Changing a nanobody against a Caulobacter transcriptional regulator

The target is a winged helix-turn-helix transcriptional regulator from Caulobacter.

Target sequence: MSISRELATPAAPTETAFPEAAATCPVERAIWIIGGRWKLLVIRALMLGGPQRYNDILRAIPQISAKELTRNLRELETAGLVAREAADPADRLAYGLTDLGASLHPAFKLLGEFGQALARPRAAASTGERD

Starting nanobody, numbered sequentially along its chain: QVQLQESGGGLVQAGGSLRLSCAASRSDYRLNLVNWYRQPPGMQRELVATIVPKDYTDYADSVKGRFTISRDRARNTVYLQMNSLKPEDTGVYYCNAYLRNYETGPWGEYWGQGTQVTVSS

All structures and binding outcomes here are computational predictions, not experimental measurements.

1. Q: How does the starting design fare with p.Asn32Ala + p.Pro53Lys + p.Tyr98Val, one change in each CDR? A: It ranks far worse, with no reliable binding pose. Originally, Asn32 hydrogen-bonds to the backbone of target Gly49, Pro53 rests against target Met47 and Gly50, and Tyr98 leans on target Leu48. All three changes disturb the same helix end and adjoining loop, so none can be singled out.

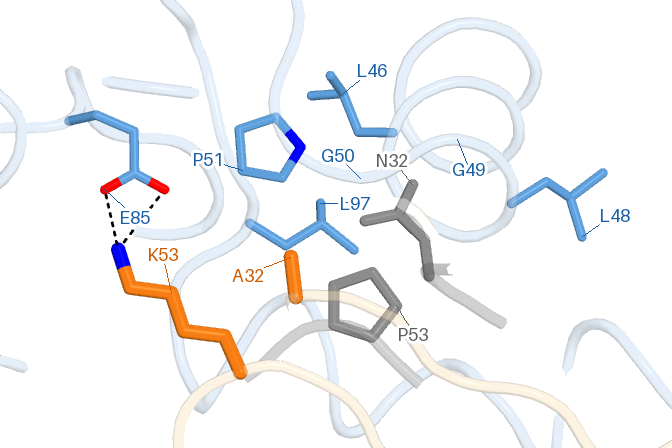
p.Pro53Lys and p.Asn32Ala near target Leu48, Gly49 and Gly50, with old side chains gray, new ones orange and target residues blue. Dashes in these pictures mark polar contacts in a single prediction; some don't hold up in repeat predictions, and the text doesn't count them.

2. Q: What about p.Lys54Gly + p.Glu103Arg, in CDR2 and CDR3? A: The pair is predicted to be neutral and is not kept. Lys54 lies against target Leu97, Thr98 and Ala102, whereas glycine only grazes target Asp99. Arg103 forms a salt bridge with target Asp91 but approaches the like-charged target Arg53. The pose shifts, and gains and losses may cancel.

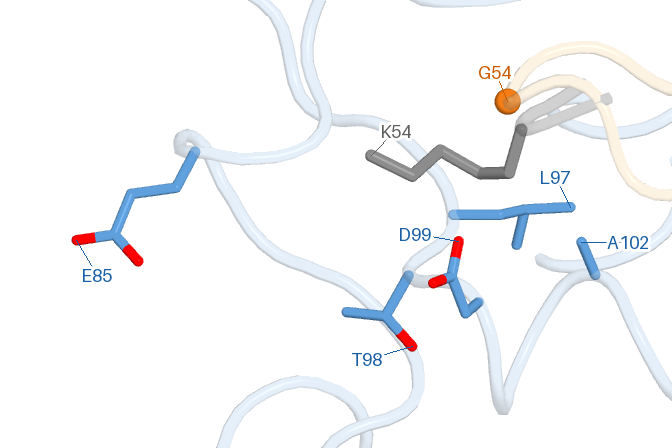
p.Lys54Gly beside target Leu97, Thr98, Asp99 and Ala102.

3. Q: What does p.Val52Pro do in CDR2? A: It is predicted to impair binding severely, and no convincing pose emerges. Valine fits against target Met47 and His105. Proline is also nonpolar, but it restricts the backbone and here sits next to the binder's Pro53, so it may distort the loop.

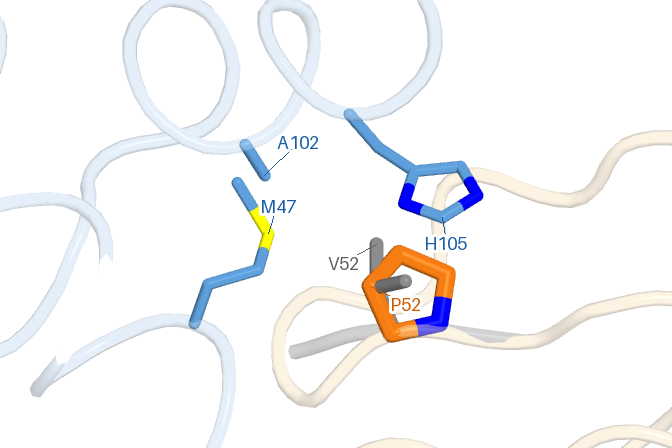
p.Val52Pro laid onto the earlier pose, near target Met47, Ala102 and His105.

4. Q: How does CDR2 respond to p.Tyr56Thr + p.Asp58Glu? A: The design ranks worse, and its placement becomes uncertain. Tyr56 covers target Ala102, Ser103, His105 and Pro106 along a helix, while Asp58 just brushes target His105 and Lys109. Either the smaller threonine or the longer glutamate could be responsible.

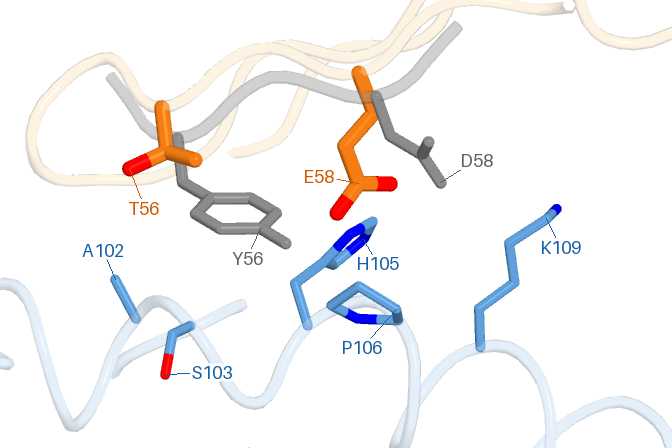
p.Tyr56Thr and p.Asp58Glu facing target Ala102, His105, Pro106 and Lys109.

5. Q: And p.Lys54Phe + p.Tyr56Asn, in the same loop? A: These are expected to hurt, leaving no dependable pose. A rigid ring replaces the flexible lysine beside target Leu97 and Thr98, and a small amide replaces the tyrosine lying on the target helix. Their effects cannot be separated.

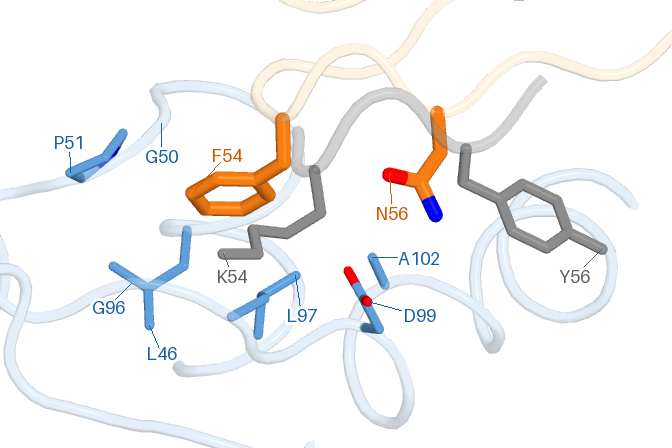
p.Lys54Phe and p.Tyr56Asn with target Leu97, Asp99 and Ala102.

6. Q: What follows from p.Asn32Arg + p.Tyr102Thr, in CDR1 and CDR3? A: The predicted effect is strongly negative, and the binder has no settled position. Tyr102 only skims target Asp56 and Arg59, making Asn32 the likelier source of the loss. Its short amide bonds to the backbone of target Gly49, where a long arginine may not fit.

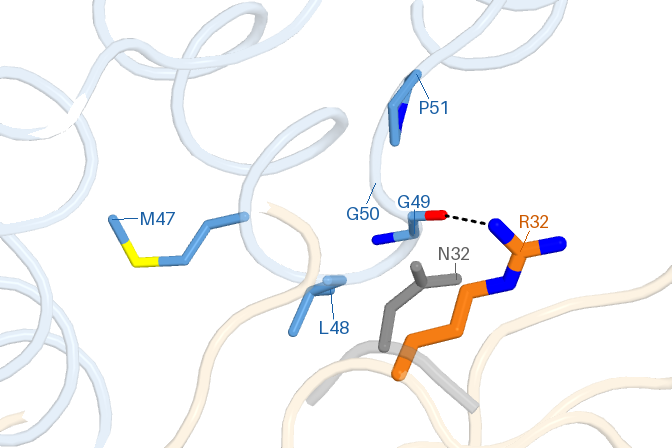
p.Asn32Arg near target Leu48, Gly49 and Gly50.

7. Q: What happens with p.Tyr102Arg + p.Glu103Arg in CDR3? A: The pair is predicted to improve binding and gives the current lead. Both old residues brush target Arg59, yet neither arginine makes a lasting contact, so the benefit appears indirect. Elsewhere, binder Arg30 gains a salt bridge with target Asp91, and binder Arg100 gains hydrogen bonds to the backbone of target Gly49 and Pro51. Binder Lys54 leaves target Leu97 and Ala102.

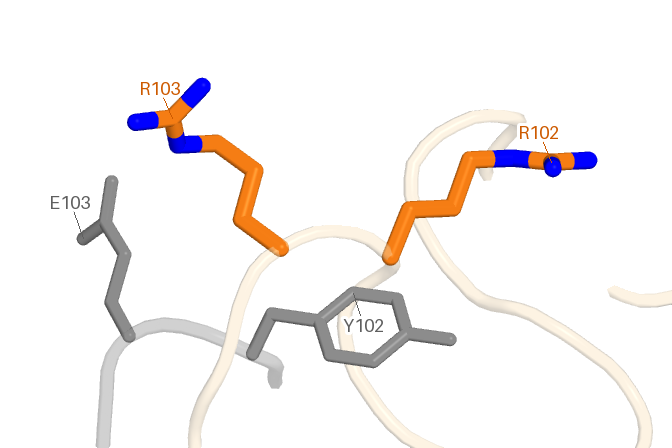
p.Glu103Arg and p.Tyr102Arg, with the earlier binder laid onto the variant's pose and no target residue near enough to draw.

8. Q: How does the current lead take p.Asn32Asp + p.Tyr56Asn, in CDR1 and CDR2? A: It ranks much worse and lacks a credible pose. Aspartate resembles asparagine in size but cannot donate a side-chain hydrogen bond, which may cost the link to target Gly49. The ring covering target His105 and Pro106 goes too, so the cause is unresolved.

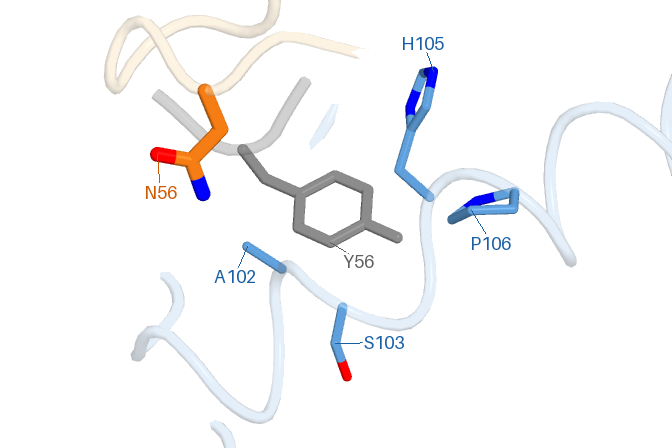
p.Tyr56Asn beside target Ala102, Ser103, His105 and Pro106.

9. Q: What comes of p.Leu31Met in CDR1 joined by p.Gly105Ser + p.Trp107Phe in CDR3? A: The set is predicted to be beneficial and is carried forward. Neither leucine nor methionine at 31 holds a steady contact. Ser105 newly touches target Asp56, and Phe107 keeps tryptophan's contacts with target Ala45, Leu48 and Gly49. Binder Leu33 gains a backbone-to-backbone hydrogen bond with target Leu48, and binder Lys54 returns to target Ala102. This suggests closer seating, without showing which change causes it.

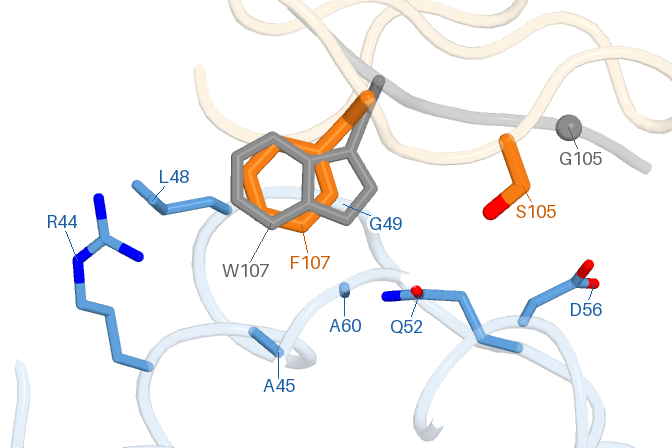
p.Trp107Phe and p.Gly105Ser near target Ala45, Leu48, Gly49 and Asp56.

10. Q: What does p.Tyr56Thr do alone? A: It is predicted to be neutral, and the current lead keeps tyrosine. Threonine gives up the broad contact with the target helix and only grazes target Ala102, while binder Lys54 picks up target Asp99. The ring therefore seems dispensable here. The loss in trial 4 may reflect p.Asp58Glu or the different parent design.

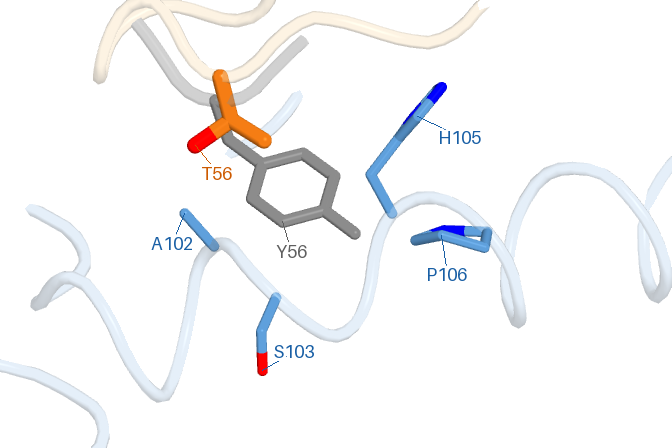
p.Tyr56Thr facing target Ala102, Ser103, His105 and Pro106.

11. Q: What about p.Ser105Gly, restoring the original CDR3 residue? A: This ranks better and becomes the current lead. Where serine rests against target Asp56, glycine hydrogen-bonds to it through its backbone, perhaps because its flexibility lets the loop turn suitably. Binder Lys54 gains contact with target Asp99, although binder Pro106 leaves target Ala60. The gain in trial 9 thus probably comes from the other changes.

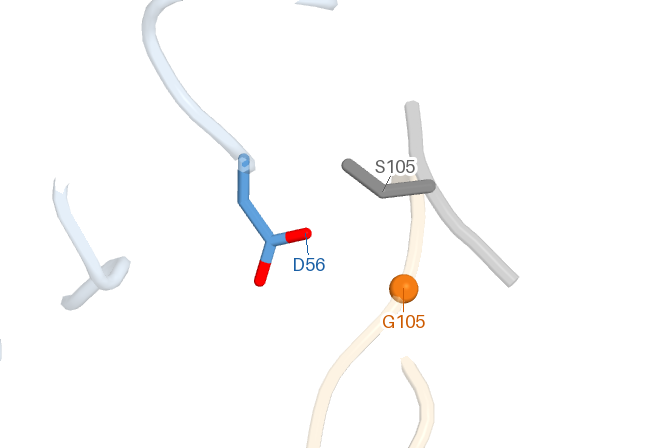
p.Ser105Gly next to target Asp56.

12. Q: How does p.Pro53Leu + p.Tyr98Phe + p.Gly105Arg fare across CDR2 and CDR3? A: It is predicted to be highly deleterious, with no trustworthy pose. Leucine enlarges the residue against target Met47 and Gly50, phenylalanine removes a hydroxyl from the ring on target Leu48, and arginine replaces the glycine bonded to target Asp56. Crowding at 53 or 105 is plausible but unproven.

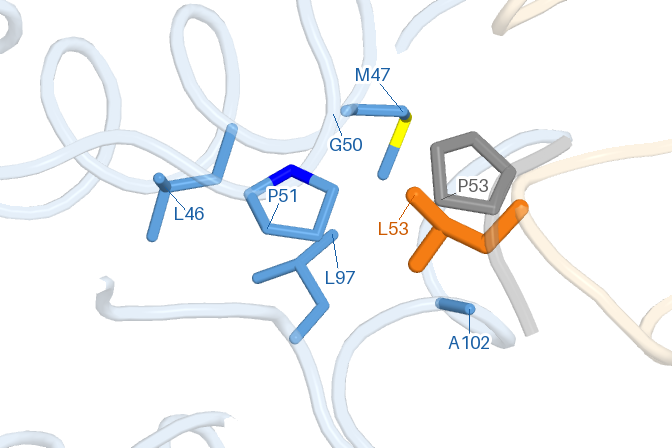
p.Pro53Leu near target Met47, Gly50 and Pro51.

13. Q: What is the effect of p.Leu33Met + p.Arg100Gly + p.Thr104Asn, in CDR1 and CDR3? A: Together they are expected to hurt. Met33 preserves leucine's packing on target Met47 and Leu48, along with the backbone bond. Gly100, however, loses arginine's salt bridge to target Asp56, hydrogen bond to target Pro51 and packing on target Gln52. Asn104 drops threonine's hydrogen bond to target Asp56, and binder Arg30 parts from target Asp88. These polar losses probably account for the decline.

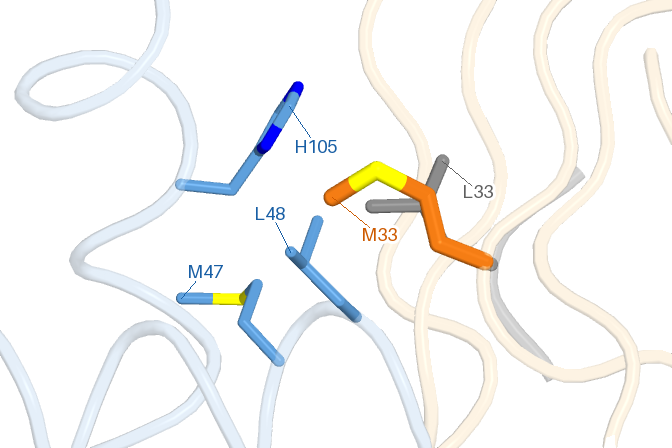
p.Leu33Met beside target Met47, Leu48 and His105.

14. Q: And p.Phe107Trp, restoring the original CDR3 ring? A: The predicted effect is large and negative. Phenylalanine contacts target Ala45, Leu48, Gly49 and Gln52, but tryptophan retains only Leu48 and Gly49. Binder Lys54 also loses target Asp99 and Ala102. The larger ring seems to seat less well, supporting a role for phenylalanine in the gain of trial 9.

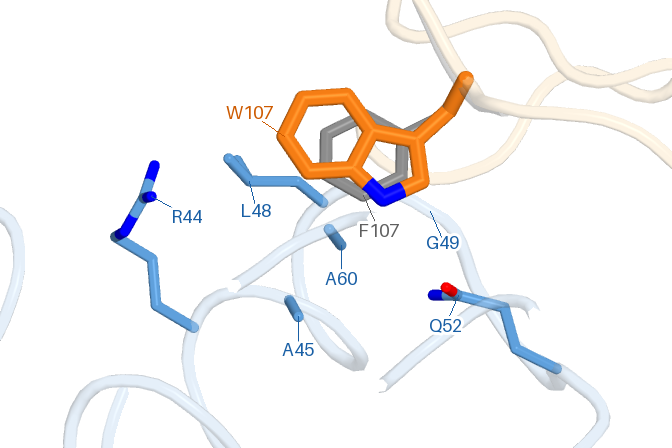
p.Phe107Trp among target Ala45, Leu48, Gly49 and Gln52.

15. Q: How does CDR3 take p.Thr104Tyr + p.Gly105His + p.Phe107His? A: The variant ranks far worse. Binder Tyr104 and His105 make no stable contact, forfeiting their predecessors' hydrogen bonds to target Asp56. The more polar His107 keeps target Leu48 and Gly49 but misses Ala45 and Gln52. Binder Leu33 also loses its backbone bond to target Leu48, suggesting that the disturbance spreads beyond CDR3.

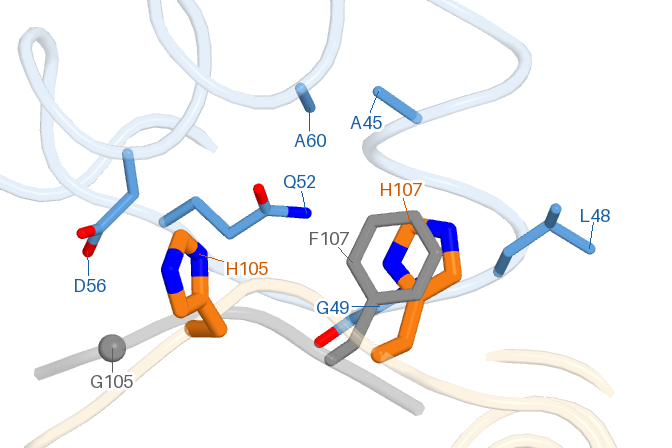
p.Phe107His and p.Gly105His near target Leu48, Gly49 and Asp56.

16. Q: What results from p.Tyr56Asn + p.Tyr98Val + p.Arg100Tyr, in CDR2 and CDR3? A: They are predicted to impair binding greatly, and no pose is convincing. Tyrosine at 100 cannot reproduce arginine's salt bridge to target Asp56, and valine at 98 offers less surface to target Leu48. Since binder position 56 tolerates threonine, the CDR3 changes are the stronger suspects, though asparagine is untested alone.

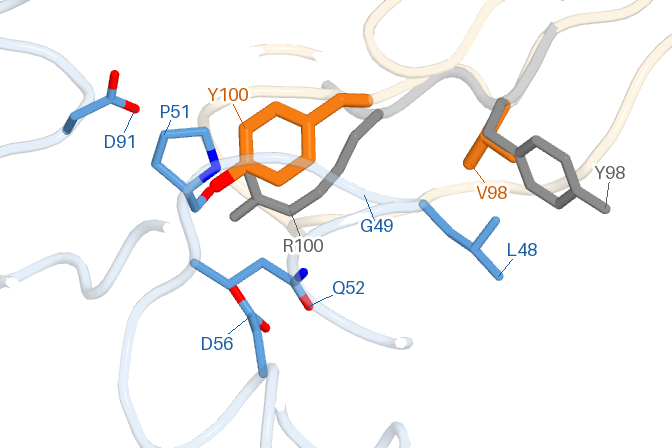
p.Arg100Tyr and p.Tyr98Val laid onto the earlier pose, near target Leu48, Gln52 and Asp56.

17. Q: What does p.Pro53Met do in CDR2? A: It is expected to hurt badly. Methionine keeps target Gly50 and reaches target Pro51, Gly96 and Leu97, but abandons target Met47. Binder Leu33 and Val52 lose Met47 too, and Leu33's backbone bond to target Leu48 breaks. The longer side chain apparently pushes the binder out of place, which its new contacts cannot offset.

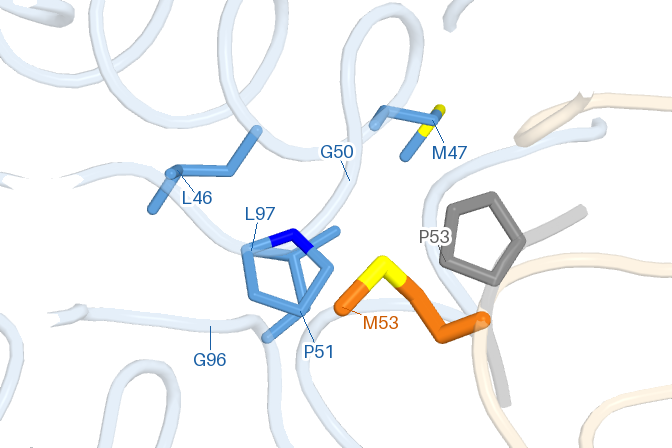
p.Pro53Met with target Met47, Gly50, Pro51 and Leu97.

18. Q: What about p.Lys54Tyr + p.Asp58Thr + p.Gly105Phe, in CDR2 and CDR3? A: The combination ranks worse and is not kept. Tyr54 packs widely and hydrogen-bonds to the backbone of target Leu46 and Leu97, but sacrifices lysine's salt bridge to target Asp99. Thr58 trades a salt bridge with target Lys109 for contact with target Pro106, and Phe105 loses the bond to target Asp56. Binder Arg30 also releases target Asp91. These losses may outweigh the added packing.

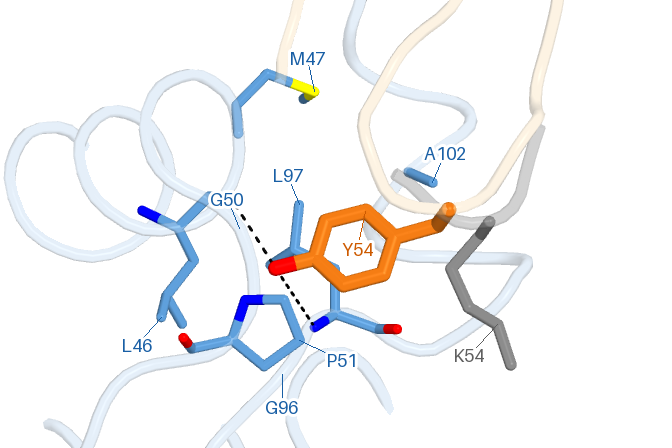
p.Lys54Tyr near target Leu46, Gly50, Leu97 and Ala102.

The best design overall comes from trial 11 and carries p.Leu31Met + p.Tyr102Arg + p.Glu103Arg + p.Trp107Phe. It ranks far better than the start, with a confidently predicted interface.

Final sequence: QVQLQESGGGLVQAGGSLRLSCAASRSDYRMNLVNWYRQPPGMQRELVATIVPKDYTDYADSVKGRFTISRDRARNTVYLQMNSLKPEDTGVYYCNAYLRNRRTGPFGEYWGQGTQVTVSS

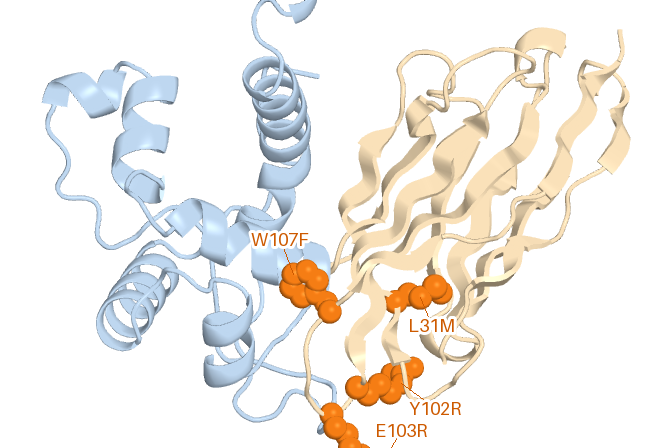
The final complex, with the target pale blue, the binder pale orange and side chains differing from the start as orange spheres.

The predictions favor a close fit around target Met47, Leu48, Gly49 and Gly50. On the binder, single changes support valine at 52, compact proline at 53 and phenylalanine at 107. The Asn32 amide, nonpolar Leu33 and aromatic Tyr98 complete this patch, although their evidence comes from combined changes.

Around it, the predictions favor polar partners. Target Asp56 is met by binder Arg100, Thr104 and the backbone of Gly105, where glycine outranks serine. Binder Arg30 pairs with target Asp88 and Asp91, binder Lys54 with target Asp99, and binder Asp58 with target Lys109. The arginines at binder positions 102 and 103 are favored as a pair despite making no steady contact, while binder position 56 accepts tyrosine or threonine.

The changes to avoid, by these predictions, are proline at 52, longer side chains at 53, tryptophan at 107 and combinations that strip target Asp56 of its partners.